# A minibinder against a nucleotidyl transferase domain

A tyrosine on one of the target's helices stood out at this site, lying between a nonpolar patch rich in proline and leucine and an acidic edge. The target was a nucleotidyl transferase domain-containing protein, and the design was a 74-residue minibinder.

Target sequence: MCDVVKAVILAGGKGTRLRPLTYAIPKPLLPINERPMLEHILLYLKKYGVTEVFMTIGYLGYQIKSYFGDGTDLGIRIKYVEEKKPLGTAGCLNLIKDELDDTFILIGGDNLTTLDLDKFVEFHKKSKGVGTVALFKYEEKLEYGIYELNDDSSVKGFLEKPISAHLAGTMIFALEPGIFEFIPENKEHSVINLTDDIIPRVLKSDKKFSGYAFGDYWVDIGRLSDYESAHSHQYFK

Starting binder: MTDKEILFKFIVIRLRKFASRSPGIKLKVFKEGDKKYAILDIDGKKYEFVLSKESSFDQLAKNLNFVISEVLKR

Modelled complex:
């Protein structure tokens, strides 16, 4: 088991791309097989020794809170962090920074994964950085031949239907309390995002931010097609 | 699955949660013909949810919100 006992789950989004379902059901409660999506995430975290979870909630948050309660049924202590307005993926952390006094996991409430959290945290600790993002190995086969031109329009190169390989950013992080040095205070109308606003600040400092590439299962449920495909995956059956 | 089918599945999951936490709340889930039923009994009062061709997404959602309110008032 990893040594991390605390996690933050980001569950405040409106899920607009899953309407009309998300008019009635908060996205984190959409069932995958016989369990809410968020319950799969909680059980995943528990499997790796997480005992305390802070859930950021907003849209339809009362349904999430009433469903899970204090987490006793799952053997996890759950504390809720209510966002009256969206604060961003880092701005919401300011509401609970005094509770986050050691290494913690940050995970999006729509991120389903088999990432080995023990290996991920071990990598993070060895990197001695302020944060580490899990990066999903993503390959895309292009449908066309790809040309490159010189400035004079002559052909410089050509690749027939190349495979484009990427490290796709997940919403799965291991973070140190030192990350809060980089997160400004919430202000009226401010939205502070970890990826757009905070990682660049860390990269300009003497502190380290690392990436852990993995090829295990990962999906972020953004659209109905993502939701439907998740039902067929063996992990959830 | 259609939106109604997903909502009905959520309803069953939500109602099972209520029943698991409270001995005075019981749930019965069954099929009859082409219709699926979930019947929640709260201290002898029954609340019915039906998934059928005729049932409405909006009405299922409204009925769920009403039942959640009734359970939370206990």
């Amino acid at each position: 088991m990893c040594d991390v006992v605390k996690a933050v789950i980001l569950a405040g989004g409106k899920g607009t791309r899953l309407r009309p379902l998300t008019y009635a059901i908060p996205k984190p409660l959409l069932p995958i097989n016989e369990r809410p999506m968020l319950e799969h995430i909680l059980l995943y975290l528990k499997k790796y020794g997480v005992t305390e979870v802070f859930m950021t909630i907003g849209y339809l948050g009362y349904q999430i809170k009433s469903y899970f309660g204090d987490g006793t049924d799952l053997g996890i202590r759950i504390k809720y962090v209510e966002e009256k307005k969206p604060l961003g993926t880092a701005g919401c952390l300011n509401l609970i920074k005094d509770e986050l006094d050691d290494t913690f996991i940050l995970i999006g409430g729509d991120n389903l994964t088999t990432l080995d959290l023990d290996k991920f945290v071990e990598f993070h600790k060895k990197s001695k950085g302020v944060g580490t993002v899990a990066l999903f190995k993503y390959e895309e086969k292009l449908e066309y031949g790809i040309y490159e031109l010189n400035d004079d329009s002559s052909v410089k190169g050509f690749l027939e239907k190349p495979i484009s390989a990427h490290l796709a950013g997940t919403m799965i992080f291991a973070l140190e309390p030192g990350i809060f040095e980089f997160i400004p205070e919430n202000k009226e109308h401010s939205v502070i995002n970890l990826t757009d606003d905070i990682i660049p600040r860390v990269l300009k400092s003497d502190k380290k931010f690392s990436g852990y590439a993995f090829g295990d299962y990962w999906v972020d449920i953004g659209r109905l097609s993502d939701y439907e495909s998740a039902h067929s995956h063996q992990y959830f059956k | 699955m259609t939106d109604k089918e997903i909502l009905f599945k959520f309803i069953v999951i939500r109602l099972r949660k209520f029943a698991s936490r409270s001995p005075g709340i019981k749930l019965k889930v069954f099929k009859e013909g082409d219709k699926k039923y979930a019947i929640l009994d709260i201290d002898g009062k029954k609340y019915e949810f039906v998934l059928s061709k005729e049932s409405s997404f909006d009405q299922l959602a409204k009925n769920l919100n009403f039942v959640i309110s009734e359970v939370l008032k206990r």

Every structure and outcome here came from comparing computed models, and none was measured. At the start, binder helix 1 ran from target P20 and L21, past P31, to that tyrosine, Y67, and on to D73. Each step tested a substitution in the parent, the best design up to that point.

## Step 1: K9I

Binder K9, in helix 1, lay against target P31 and N33, hydrogen-bonded to the N33 backbone and formed a salt bridge with E34. As long as K9I was included, the binder was predicted to underperform the parent. Isoleucine touched P31 and E34 but made neither polar bond, which probably explained the decline.

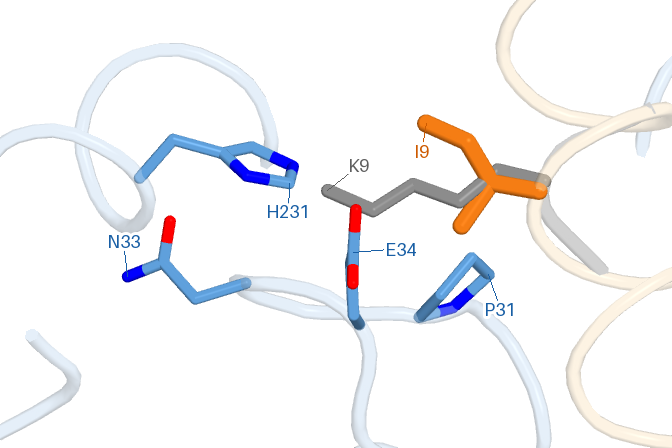
K9I near target P31, N33 and E34, with the old side chain gray, the new one orange and target residues blue. In every panel, a dashed line is a polar contact in that particular model; only those that persist from model to model count as bonds in the text.

## Step 2: K17L

Farther along helix 1, K17 rested on target Y67 and paired with D73. In simulations of the complex, the K17L variant was predicted to bind less favorably than the parent. Leucine kept the Y67 contact but gave up the salt bridge, a likely cost, and binder I13 and R21 also lost contacts.

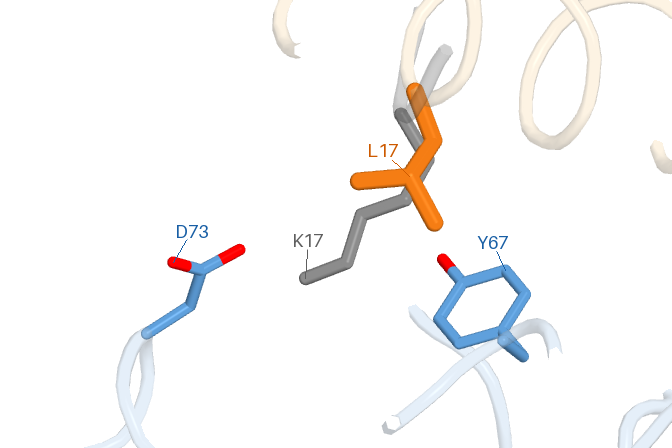
K17L beside target Y67 and D73.

## Step 3: A61G

Binder A61, in helix 2, only grazed target A24. It seemed that A61G left predicted affinity lower. Glycine still grazed A24 and contacts were gained elsewhere, so the interface offered no explanation. Glycine's flexibility may have destabilized the helix.

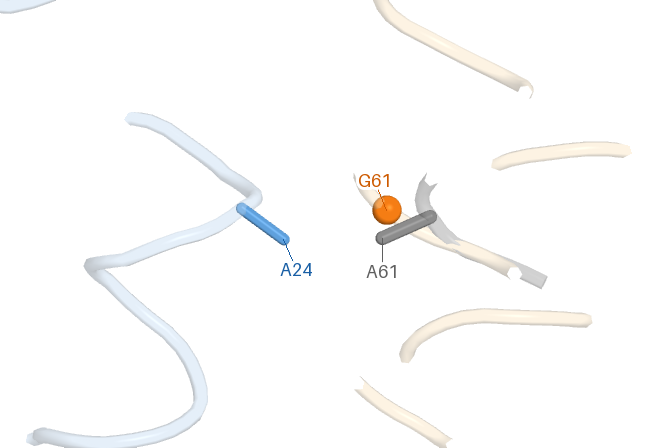
A61G opposite target A24.

## Step 4: F10V

Binder F10, in helix 1, sat against target I25, L29 and P31. The predicted affinity with F10V was noted as a decline from the parent. Valine kept I25 and P31 but did not reach L29, while helix 2 picked up target Y62 and Q63. Leaving L29 uncovered may have mattered, as may valine's poor fit to helices.

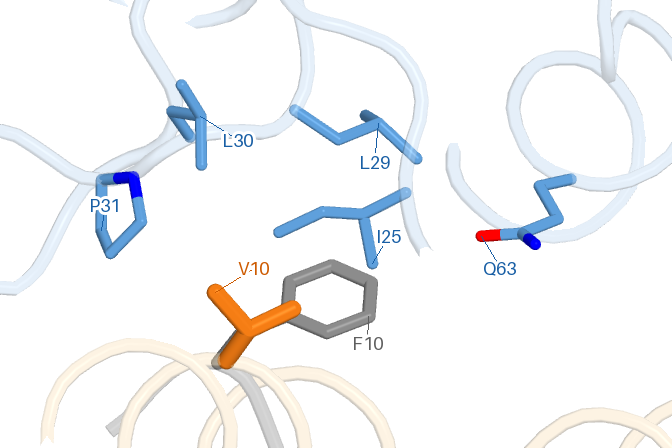
F10V with target I25, L29 and P31.

## Step 5: K9Y

Tyrosine replaced binder K9, the charged partner of target E34. Against the parent, K9Y was predicted to be far weaker. The ring touched target P31, E34 and H231 and hydrogen-bonded to the N33 and E34 backbone, but the salt bridge was gone. Binder I13 and R21 lost contacts too, suggesting that extra bulk compounded the loss of charge.

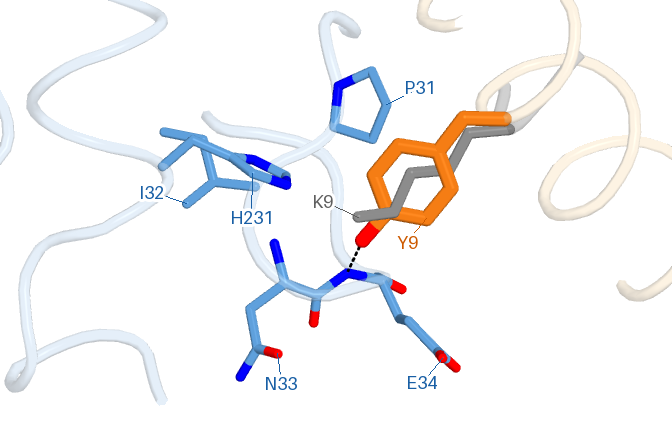
K9Y among target P31, N33, E34 and H231.

## Step 6: F10L

Leucine replaced the binder's F10 ring, which covered target I25, L29 and P31. Taken on its own, F10L appeared to disfavor modelled binding severely. The binder could not be placed reliably on the target, leaving no contacts to interpret.

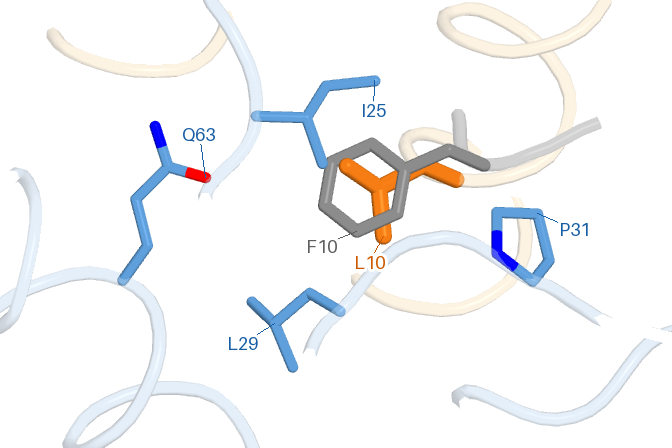
F10L shown with target I25, L29, P31 and Q63.

## Step 7: I6F

Binder I6, early in helix 1, nestled against target L21 and Y227. With I6F included, the binder was expected to fall far short of the parent. No dependable bound arrangement emerged. The ring may have been too large for the space, though no contacts could confirm this.

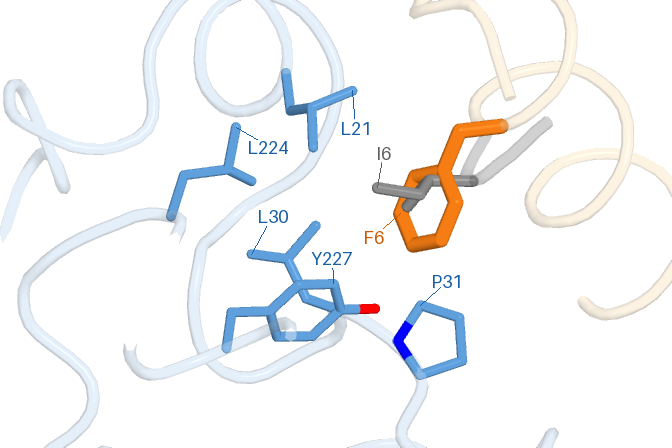
I6F near target L21, L30 and Y227.

## Step 8: K17M

Methionine took the place of binder K17, which spanned target Y67 and D73. In simulations, the K17M variant was predicted to bind far less favorably than the parent. Like leucine, it kept Y67 and forfeited the salt bridge, again pointing to a need for charge. Binder I13 left target P36, and binder R21 lost its hydrogen bonds to the S66 and F68 backbone.

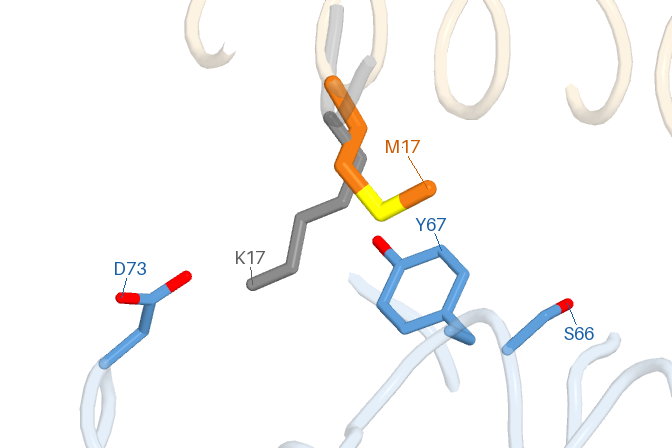
K17M beside target S66, Y67 and D73.

## Step 9: R14F

Binder R14, in helix 1, hydrogen-bonded to target S66 and leaned on Y67. R14F seemed to leave predicted affinity higher, and this variant became the parent. The ring lay against target Q63, S66 and Y67, while binder L7, F18 and N65 gained contacts with A24, S66 and Y62, respectively. This surface apparently suited nonpolar packing better than a charged hydrogen-bond donor.

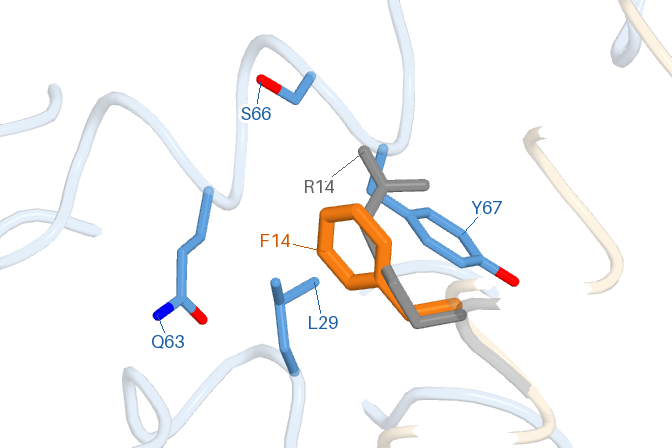
R14F with target L29, Q63, S66 and Y67.

## Step 10: L72R

Binder L72, near the end of helix 2, just brushed target S66. Computed affinity with L72R showed no real departure from the parent, which was retained. Arginine only skimmed target Y62 and S66, so the position was probably too peripheral to matter.

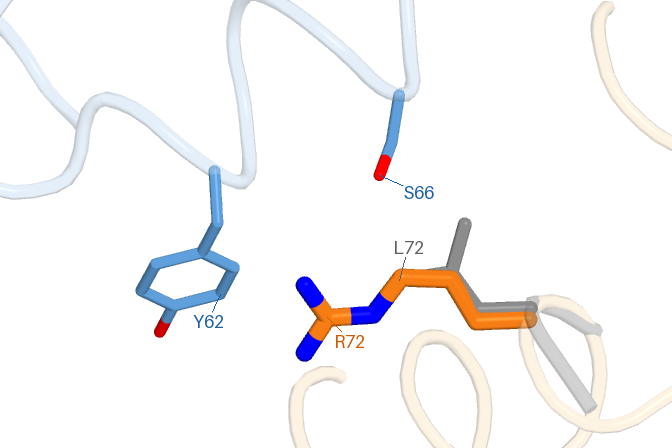
L72R near target Y62 and S66.

## Step 11: I13Y

Binder I13, midway along helix 1, fitted among target P31, E34, P36 and Y67. Compared with the parent, I13Y gave much weaker predicted binding. Tyrosine added a hydrogen bond to E34 but lost P36 and Y67, and binder K9 stopped packing against E34. The long ring likely could not occupy the hollow that isoleucine filled.

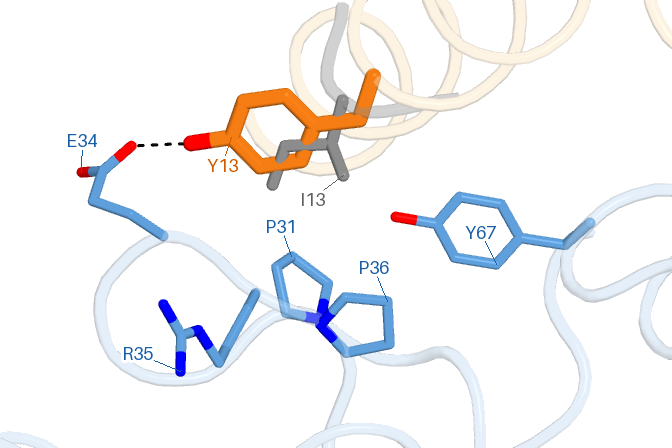
I13Y among target P31, E34, P36 and Y67.

## Step 12: F57E

Binder F57, in helix 2, covered target L21 and A24. By itself, F57E appeared to disfavor binding in the model. Glutamate made only glancing contact with target P20, which binder D3 no longer touched. Gains at binder I6 and K9 apparently could not offset trading a ring for a charge on this nonpolar patch.

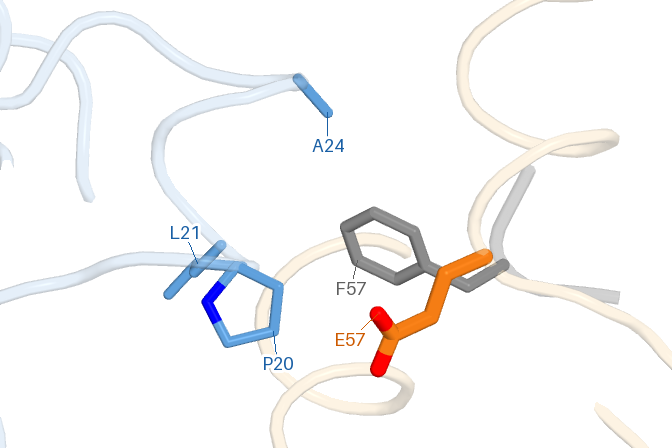
F57E facing target P20, L21 and A24.

## Step 13: A61L

Leucine replaced binder A61, which scarcely reached target A24. As long as it carried A61L, the binder was predicted to trail the parent. Leucine settled onto A24, but binder F57 shifted from A24 to P20 and binder N65 lost its bond to target Y62. The larger side chain may have disturbed its neighbors.

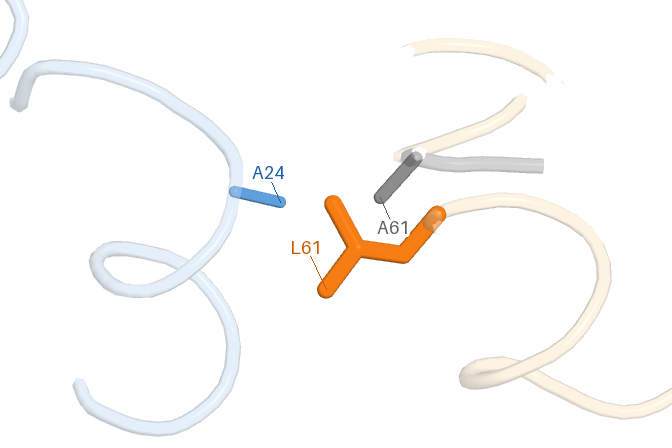
A61L opposite target A24.

## Step 14: F10A

Binder F10, still against target I25, L29 and P31, was cut back to alanine. In simulations, the F10A variant was predicted to bind more favorably than the parent, and it was carried forward with R14F. Alanine touched only P31, but binder F14 now reached L29. Binder I6 gained contact with target Y227, and K9 traded E34 packing for the N33 backbone bond.

Valine and leucine had been tried while position 14 was still arginine. Alanine plausibly made room for F14 to cover L29, although F10A was never tested without it.

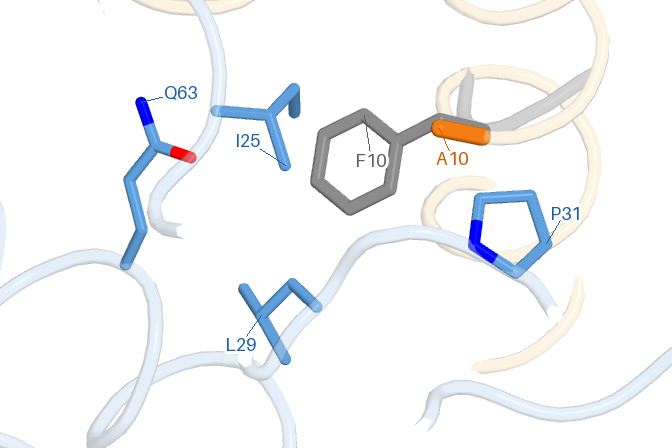
F10A with target I25, L29, P31 and Q63.

## Step 15: N65I

Binder N65, in helix 2, hydrogen-bonded to target Y62 and Q63. It seemed that N65I lowered the computed affinity. Isoleucine hardly touched either residue, so the loss of the amide's hydrogen bonds was the likely cause.

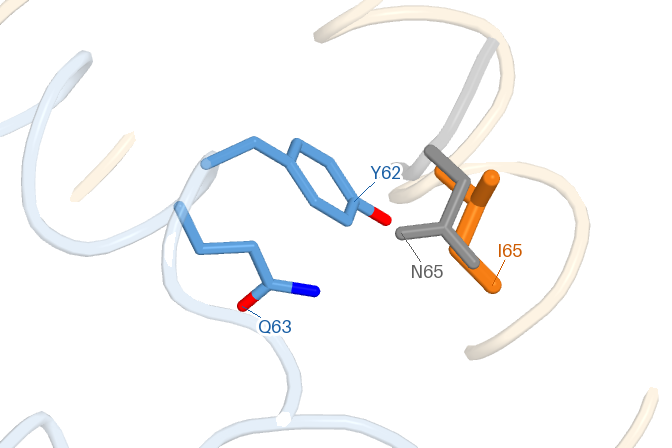
N65I beside target Y62 and Q63.

## Step 16: F14M

Binder F14 lay across target L29, Q63, S66 and Y67. Predicted affinity with F14M was noted as about level with the parent, and phenylalanine stayed. Methionine touched only Q63 and Y67, suggesting that a flexible nonpolar chain sufficed and that covering L29 was not the whole explanation for F10A.

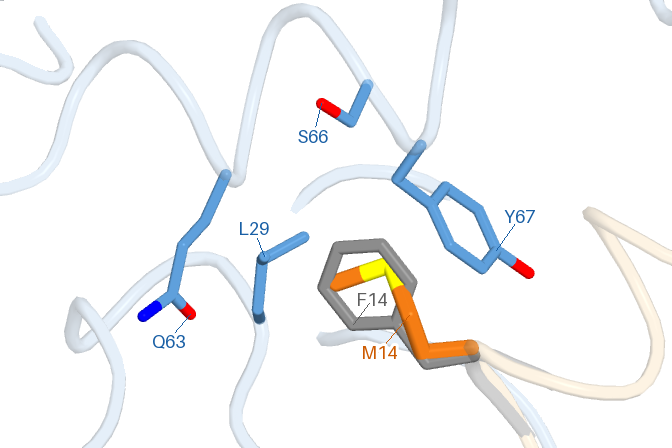
F14M with target L29, Q63, S66 and Y67.

## Step 17: K17R

Arginine replaced binder K17, which contacted target Y67 and D73. Against the parent, K17R was predicted to be roughly equivalent, and lysine stayed. Arginine preserved both contacts and added a salt bridge to target E39 without evident benefit. Positive charge near D73 seemed to be what counted.

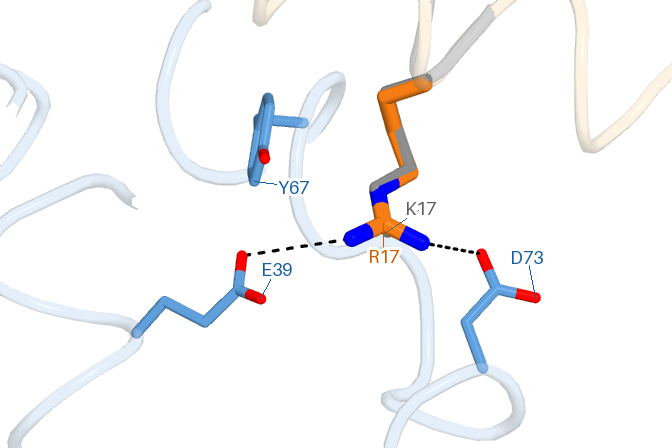
K17R among target E39, Y67 and D73.

## The resulting design

The best design carried R14F and F10A and was predicted to bind far better than the starting binder, with a confidently modelled interface.

Final binder: MTDKEILFKAIVIFLRKFASRSPGIKLKVFKEGDKKYAILDIDGKKYEFVLSKESSFDQLAKNLNFVISEVLKR

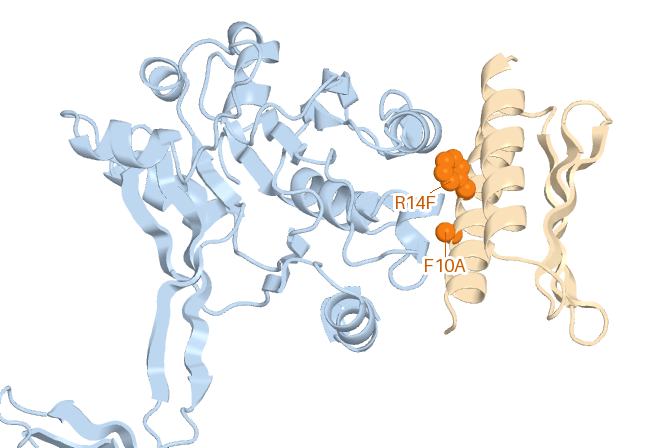
The final complex, with the target pale blue, the binder pale orange and the F10A and R14F side chains as orange spheres.

## What this target wants from a binder

The predictions favored an interface carried by helix 1, with nonpolar packing flanked by positive charges. Isoleucine suited binder position 6, against target L21 and Y227, and position 13, between target P31, P36 and Y67. Position 14 did best with phenylalanine or methionine against target Q63 and Y67, alongside a small alanine at position 10. Lysine at position 9 matched target E34, and lysine or arginine at position 17 matched D73. Binder R21 also paired with D73 but was never varied.

On helix 2, the models preferred phenylalanine at position 57 over target L21 and A24, alanine at 61, and a hydrogen-bonding asparagine at 65 facing target Y62 and Q63. They disfavored removing the charges at 9 and 17, aromatic rings at 6 or 13, glutamate at 57, glycine or leucine at 61, and isoleucine at 65. Valine and leucine at 10 also fared poorly, at least beside the original R14.